Substitutions in a minibinder against Lactococcus arsenate reductase

Target, arsenate reductase from Lactococcus: MIKLYYRKHSKASKDAIEWFKQQNLDINIQNINSISEGDIFQSLYLSDIDVPYILRRGLAFFFLYAEEKKAKELRFSESLAYLEKKPYLLRDPIIISSDSSLIGYNEAKLKKLLKV

Starting minibinder: SSAALTAEFVRRFLSVLKSEELREMFDKAYEELKNGKISEEEFEKKKAEVVAEAKKDLKELDEEFRAAA

Computed backbone of the complex, before any changes:
């Protein structure tokens, strides 16, 4: 049930994968380049963060989007598909369960997700 | 500033994604999955339907935001 989206050469992704391995849990591990719109939606929907913490460089996504589209043409409805096509903008790892999401490696929050 | 405009974009975007409408749709699908009424594959399909509805709501926001700009 748990999915972990990782990025190659990321310490945070590596640490998260190792942490789950030490828990002896079977999880679905996939490269972040394979993330779907549905899972991007779910990660944002279940997130407790106020700002789109899902992005690698804070406001990087919106600066890139605004520069490419200009302010007048900024489109909310295209944002999920844009992230699906440009996953390099996303933070890693993205960890999704049926009722929660975690973005980045945080052992305390991972323990809370597993109730350990 | 440009940063302030970007922050407003994000705030409005997340507000739509976390709307009561989409919450009810997502939570209903999740309850069906949790109760064994649907498979994980069926849940992913229902999640895609929630995303499609979110895009409709976001398109309405697109029109509102563009008109205000």
């Amino acid at each position: 049930m748990i999915k972990l989206y990782y990025r190659k050469h990321s310490k945070a992704s590596k640490d998260a994968i190792e942490w789950f391995k030490q828990q002896n849990l079977d999880i679905n591990i996939q490269n972040i380049n394979s993330i779907s719109e549905g899972d991007i939606f779910q990660s944002l929907y279940l997130s407790d963060i106020d700002v789109p913490y899902i992005l690698r460089r804070g406001l990087a996504f919106f600066f890139l989007y605004a520069e490419e589209k200009k302010a007048k043409e900024l489109r909310f409805s295209e944002s999920l598909a844009y992230l699906e096509k440009k996953p390099y903008l996303l933070r890693d790892p993205i960890i999704i369960s049926s009722d929660s999401s975690l973005i980045g490696y945080n052992e305390a929050k991972l323990k809370k997700l597993l109730k350990v | 500033s440009s940063a302030a405009l970007t922050a407003e974009f994000v705030r409005r975007f997340l507000s739509v994604l976390k709307s009561e409408e989409l919450r009810e749709m997502f939570d209903k699908a999740y309850e069906e999955l949790k109760n064994g009424k649907i498979s994980e594959e069926e849940f992913e399909k229902k999640k895609a339907e929630v995303v499609a509805e979110a895009k409709k709501d976001l398109k309405e926001l697109d029109e509102e935001f563009r008109a205000a700009a």

All complexes described here are computed models, and every binding outcome is a prediction drawn from them rather than a measurement.

The first mutant carries R23K and L58F. In the starting binder, R23 on helix 2 rests against target Y45, and L58 on helix 3 against target F76 and S77. Predicted affinity is essentially unchanged, so the starting design remains the incumbent. K23 only grazes Y45, while F58 keeps the partners of the leucine.

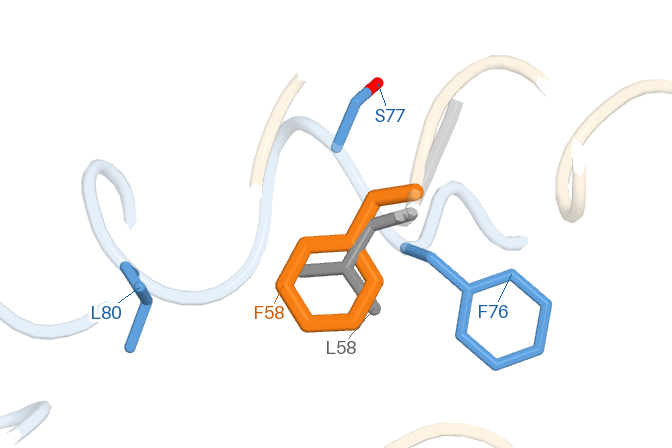
Binder L58F near target F76, S77 and L80, with the old side chain gray, the new one orange and target residues blue. These views use one predicted model apiece and draw its polar contacts as dashes; only those that persist from model to model count as bonds in the text.

Mutant 2 combines F13L and F65V. Binder F13, on helix 1, contacts target L44, F76, S79 and L80, and F65, on helix 3, contacts target F76. The modelled interface improves, and both substitutions are carried forward. L13 retains only S79, and V65 scarcely reaches F76. The contacts, having thinned, do not explain the gain.

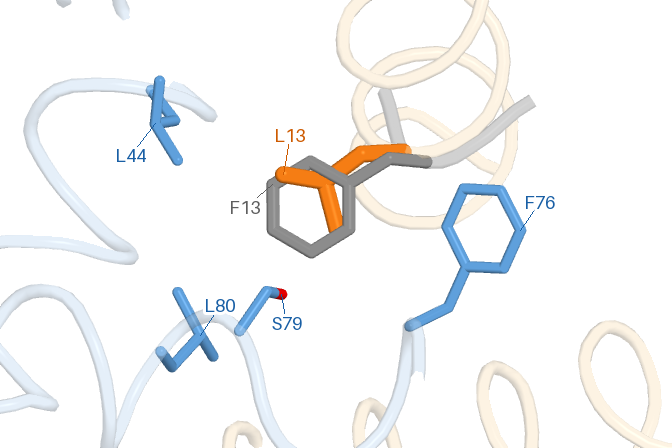
Binder F13L among target L44, F76, S79 and L80.

Mutant 3 pairs Y30A with L58F. Binder Y30, on helix 2, lies against target S98 and D99, and L58 against target F76 and S77. Predicted affinity rises, making this the incumbent. A30 keeps S98, and F58 keeps both partners. Binder K34 gains a salt bridge to target D99, while binder F26 and F43 pick up target F41 and Q42, respectively. Since L58F brought no gain alongside R23K, removing the tyrosine may be what helps, perhaps by opening D99 to the lysine, but Y30A is not tested alone.

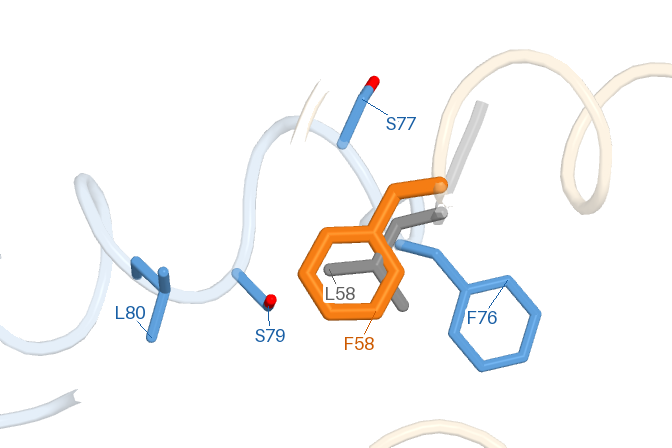
Binder L58F beside target F76, S77, S79 and L80.

In mutant 4, F58Y and D62E alter helix 3. Binder F58 touches target F76 and S77, while D62 sits against target R75 and F76 and hydrogen-bonds to the F76 and S77 backbone and the S77 side chain. Predicted affinity falls sharply, and the incumbent stands. The binder can no longer be placed reliably, so its new contacts are unknown. The longer glutamate may misalign the hydrogen bonds, or the tyrosine hydroxyl may be hard to accommodate.

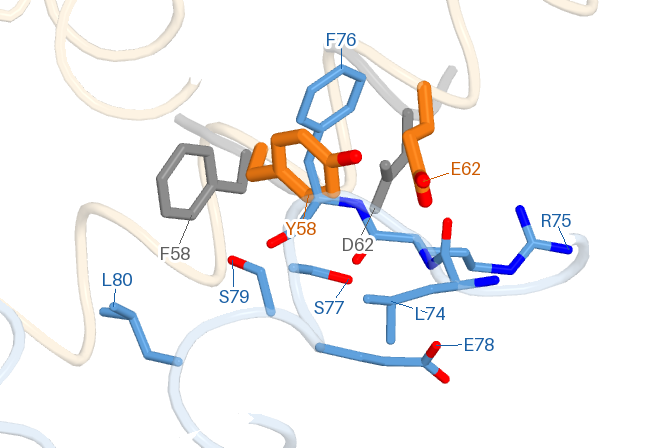
Binder D62E and F58Y, laid onto the earlier pose, with target residues L74 through L80.

Mutant 5 introduces R11L and L61K. Binder R11, on helix 1, has no stable target partner, whereas L61, on helix 3, leans on target F76. The mutant is far inferior by the score and is discarded. No dependable binding geometry emerges. A charged lysine would plausibly disturb the nonpolar surroundings of F76, although R11L may also contribute.

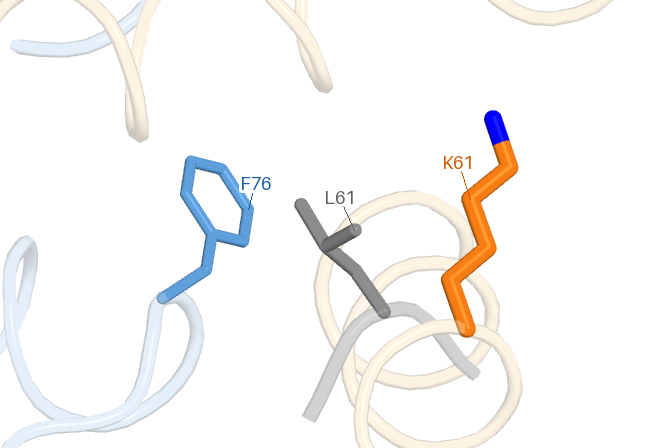
Binder L61K next to target F76.

Mutant 6 makes V50Q and K55H on helix 3, where V50 contacts target F41 and K55 forms a salt bridge with target E37. The modelled interface deteriorates severely, and neither substitution is kept. With the binder's position uncertain, the cause can only be inferred: glutamine brings a polar amide to an aromatic surface, and a mostly neutral histidine is a poor replacement in an ion pair.

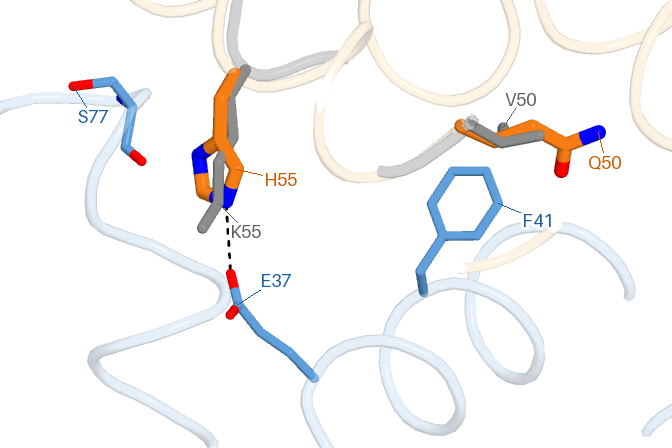
Binder K55H and V50Q with target E37, F41 and S77.

A7L and D62F make up mutant 7. Binder A7, on helix 1, brushes target L59, and D62 supplies the hydrogen bonds to target F76 and S77. A large fall in predicted affinity leaves the incumbent in place. The model gives no trustworthy arrangement of the complex. A phenylalanine side chain cannot form those bonds, and the two losses involving D62 suggest a need for aspartate, though neither isolates it.

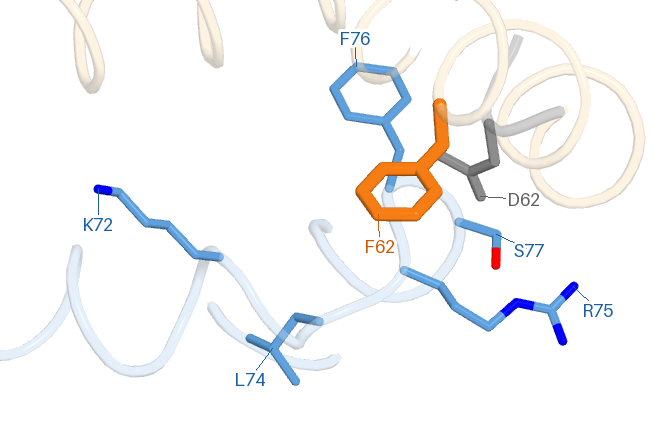
Binder D62F near target K72, L74, R75, F76 and S77.

Mutant 8 carries F9A and F43L. Binder F9, on helix 1, meets target R75 and F76, and F43, on helix 3, meets target Q42. By the score it is greatly inferior, and it is set aside. Its placement is too uncertain to assign contacts. Removing aromatic rings from separate parts of the interface probably costs packing, against the target or within the binder.

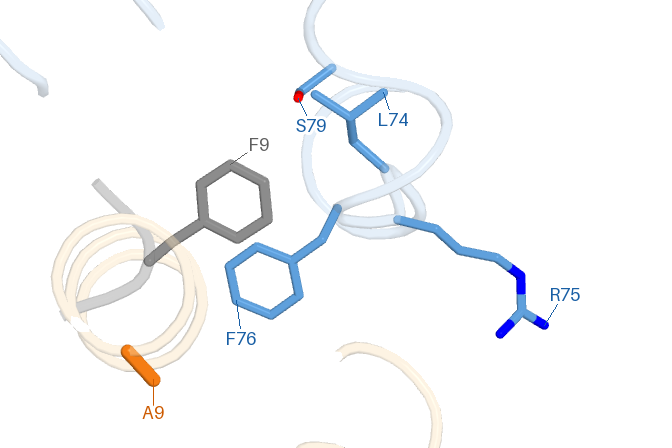
Binder F9A, superimposed on the earlier pose, with target L74, R75, F76 and S79.

Mutant 9 joins V10A to the reversion F58L. Binder V10, on helix 1, touches target V51 and P52, and F58 touches target F76 and S77. Predicted affinity rises, and this mutant becomes the incumbent. A10 keeps only P52, and L58 preserves both partners. Binder R66 no longer lies close to target R75, which may ease repulsion, while binder F43 loosens from target Q42. The gain cannot be assigned to either substitution, but position 58 appears not to need a ring.

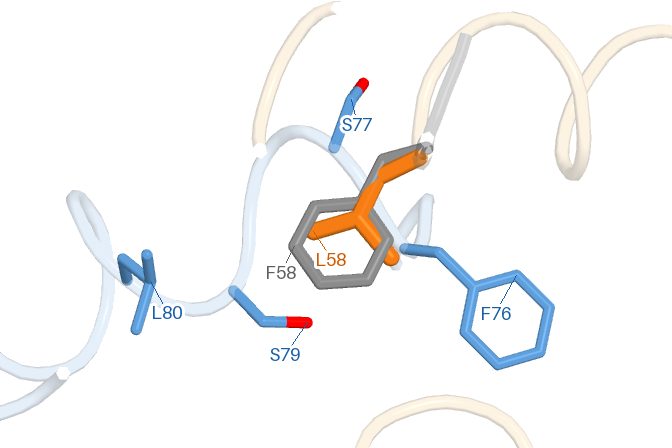
Binder F58L beside target F76, S77, S79 and L80.

Mutant 10 contains F26L and F43L. Binder F26, on helix 2, spans target F41, Q42, Y45 and L46, while F43 now only skims Q42. The modelled interface deteriorates markedly, and the pair is dropped. L26 reaches only Y45, and L43 has no steady partner. Binder L17 and K47 also lose their packing against target L44 and Q42, respectively. Leucine seems too small to cover this stretch of target helix, though F43L may share the responsibility.

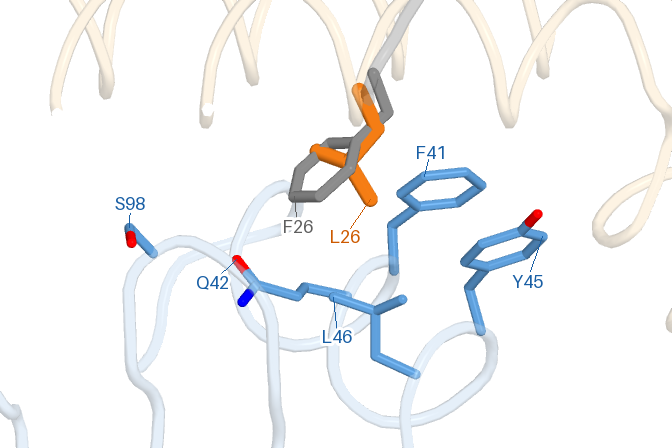
Binder F26L with target F41, Q42, Y45, L46 and S98.

In mutant 11 the substitutions are T6E and L22V. Binder T6, on helix 1, rests on target L59, and L22, on helix 2, makes no consistent contact. Predicted affinity holds about level, and the incumbent is retained. E6 merely grazes target A60, while V22 reaches target F41, and binder V51 and K59 settle against target E37 and S77, respectively. These added contacts bring no clear net benefit.

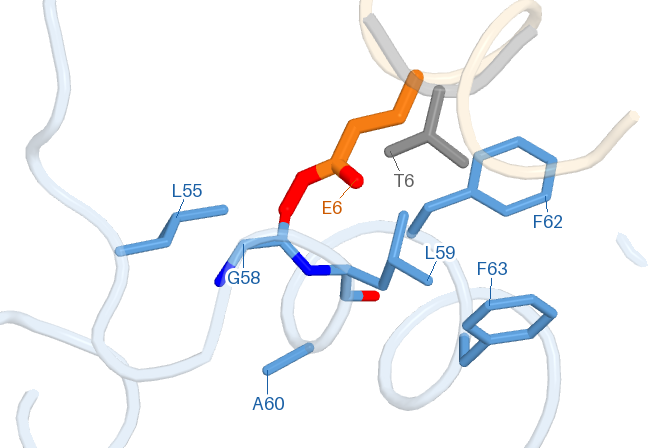
Binder T6E near target L55, G58, L59, A60, F62 and F63.

Mutant 12 couples T6E with the reversion L13F. Binder T6 contacts target L59, and L13 contacts target F76 and S79. The mutant is comparable by the score and is not adopted. E6 brushes target L64, F13 adds target L44 and L80, and binder R66 again approaches the like-charged target R75. Either hydrophobic residue seems acceptable at position 13, which cautions against crediting F13L for the gain in mutant 2.

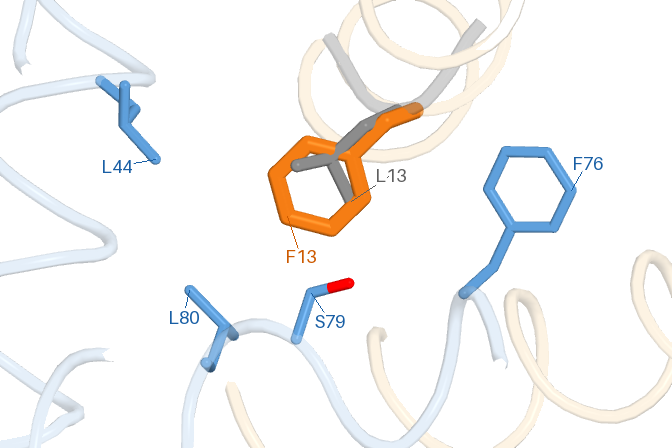
Binder L13F among target L44, F76, S79 and L80.

Mutant 13 brings together F43L and K59R on helix 3, where the original residues lightly touch target Q42 and S77, respectively. Predicted affinity falls, so the incumbent stays. R59 lies more closely against S77, but L43 lacks a stable contact, binder F26 loses target F41, and binder E44 loses its salt bridge to target K3. Every mutant containing F43L is inferior, hinting that this ring supports neighbouring interface residues, although it is never changed alone.

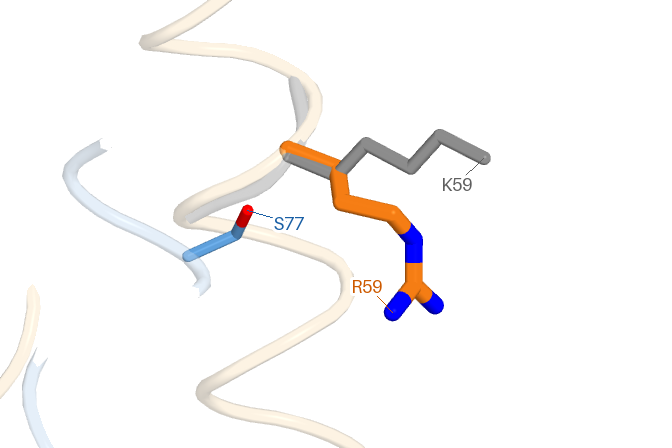
Binder K59R next to target S77.

Mutant 14 has T6E and K47V. Binder T6 touches target L59. K47, on helix 3, contacts target G38, hydrogen-bonds to Q42 and pairs with D39, but also sits near the positive target K3. The modelled interface is of much the same quality, and the incumbent is unchanged. E6 skims target G58 and A60, and V47 keeps only G38. Relief of repulsion, with new packing of binder F43 on target Q42 and binder V51 on target E37, may offset the lost polar bonds.

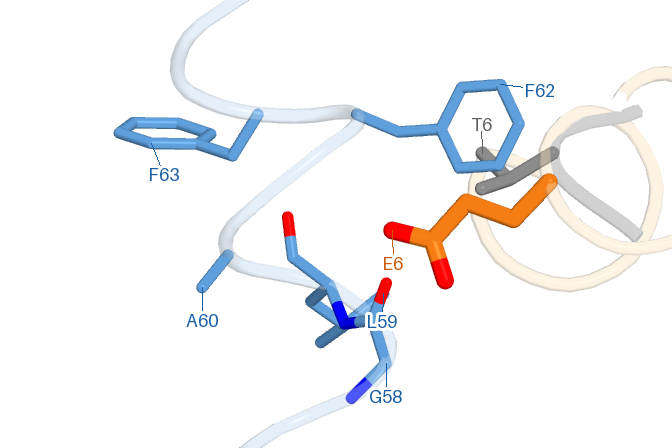
Binder T6E with target G58, L59, A60, F62 and F63.

Mutant 15 places A54V and K59A on helix 3. Binder A54 has no regular partner, and K59 just reaches target S77. Predicted affinity hardly moves, and neither substitution is carried forward. V54 now contacts target F41, while A59 remains marginal to S77. Extra bulk may add little because other binder residues already surround F41.

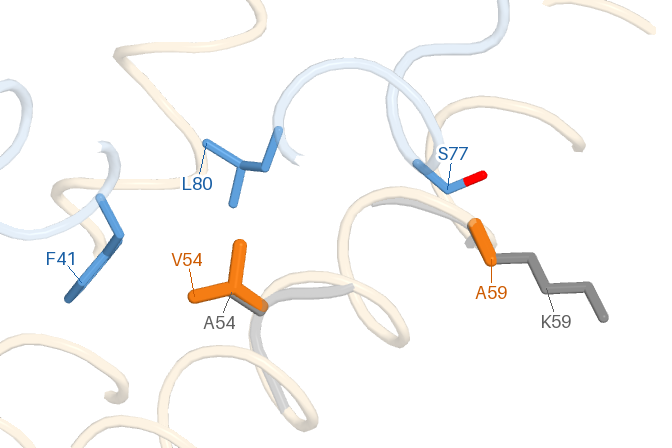
Binder A54V and K59A near target F41, S77 and L80.

Mutant 16 combines F9Q and K55N. Binder F9 lies against target F76, and K55 forms the salt bridge with target E37. The result is inferior by the score and is not kept. Q9 still touches F76, and N55 hydrogen-bonds to E37. The partners survive, but amides probably substitute poorly for an aromatic contact, a charge pair or both. Binder R66 also returns to the vicinity of target R75.

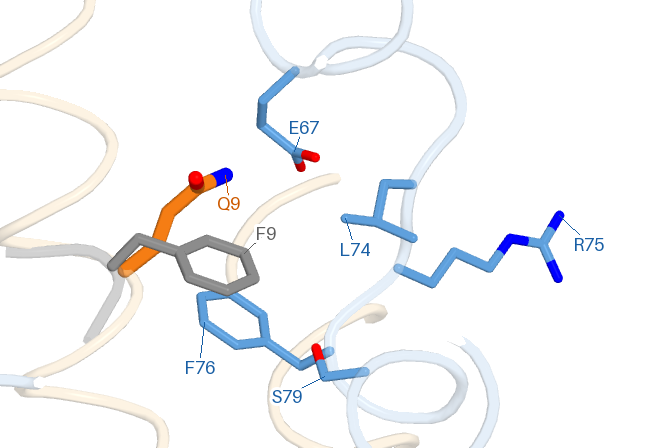
Binder F9Q with target E67, L74, R75, F76 and S79.

The best design is mutant 9, which differs from the start by V10A, F13L, Y30A and F65V. Its predicted affinity is far higher than that of the starting binder, and its interface is modelled with confidence.

Final minibinder: SSAALTAEFARRLLSVLKSEELREMFDKAAEELKNGKISEEEFEKKKAEVVAEAKKDLKELDEEVRAAA

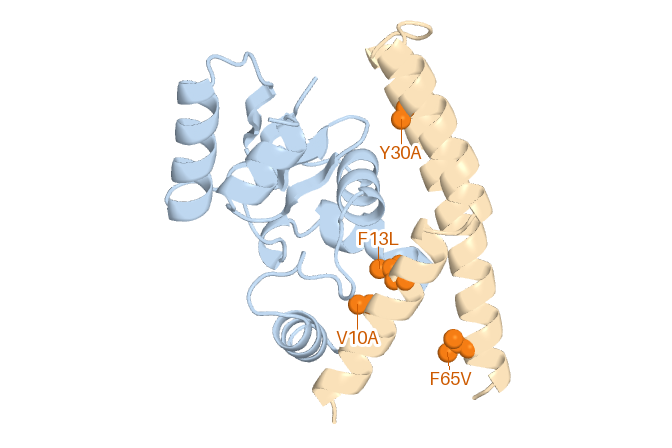
The whole final complex, with the target pale blue, the binder pale orange and side chains that differ from the start as orange spheres.

The predictions favor a binder that covers two hydrophobic regions of the target, although paired substitutions leave individual roles inferred. Around target F76, they favor an aromatic residue at binder position 9, leucine at 61, either leucine or phenylalanine at 13 and 58, and aspartate at 62 to hydrogen-bond with target F76 and S77. Along the target helix from F41 to L46, they favor a broad ring at binder position 26, with nonpolar L17, V50 and V51 and a supporting F43.

At the margins, the favored design has alanine at positions 10 and 30 and lysines at 34 and 55, opposite target D99 and E37. Binder positions 6, 22, 23, 47 and 54 appear tolerant of the changes tried. The predictions argue against lengthening or removing the carboxylate at 62, putting polar residues at 9, 50 or 61, shrinking the rings at 9, 26 or 43, and neutralizing 55. Additional contacts alone do not reliably raise predicted affinity.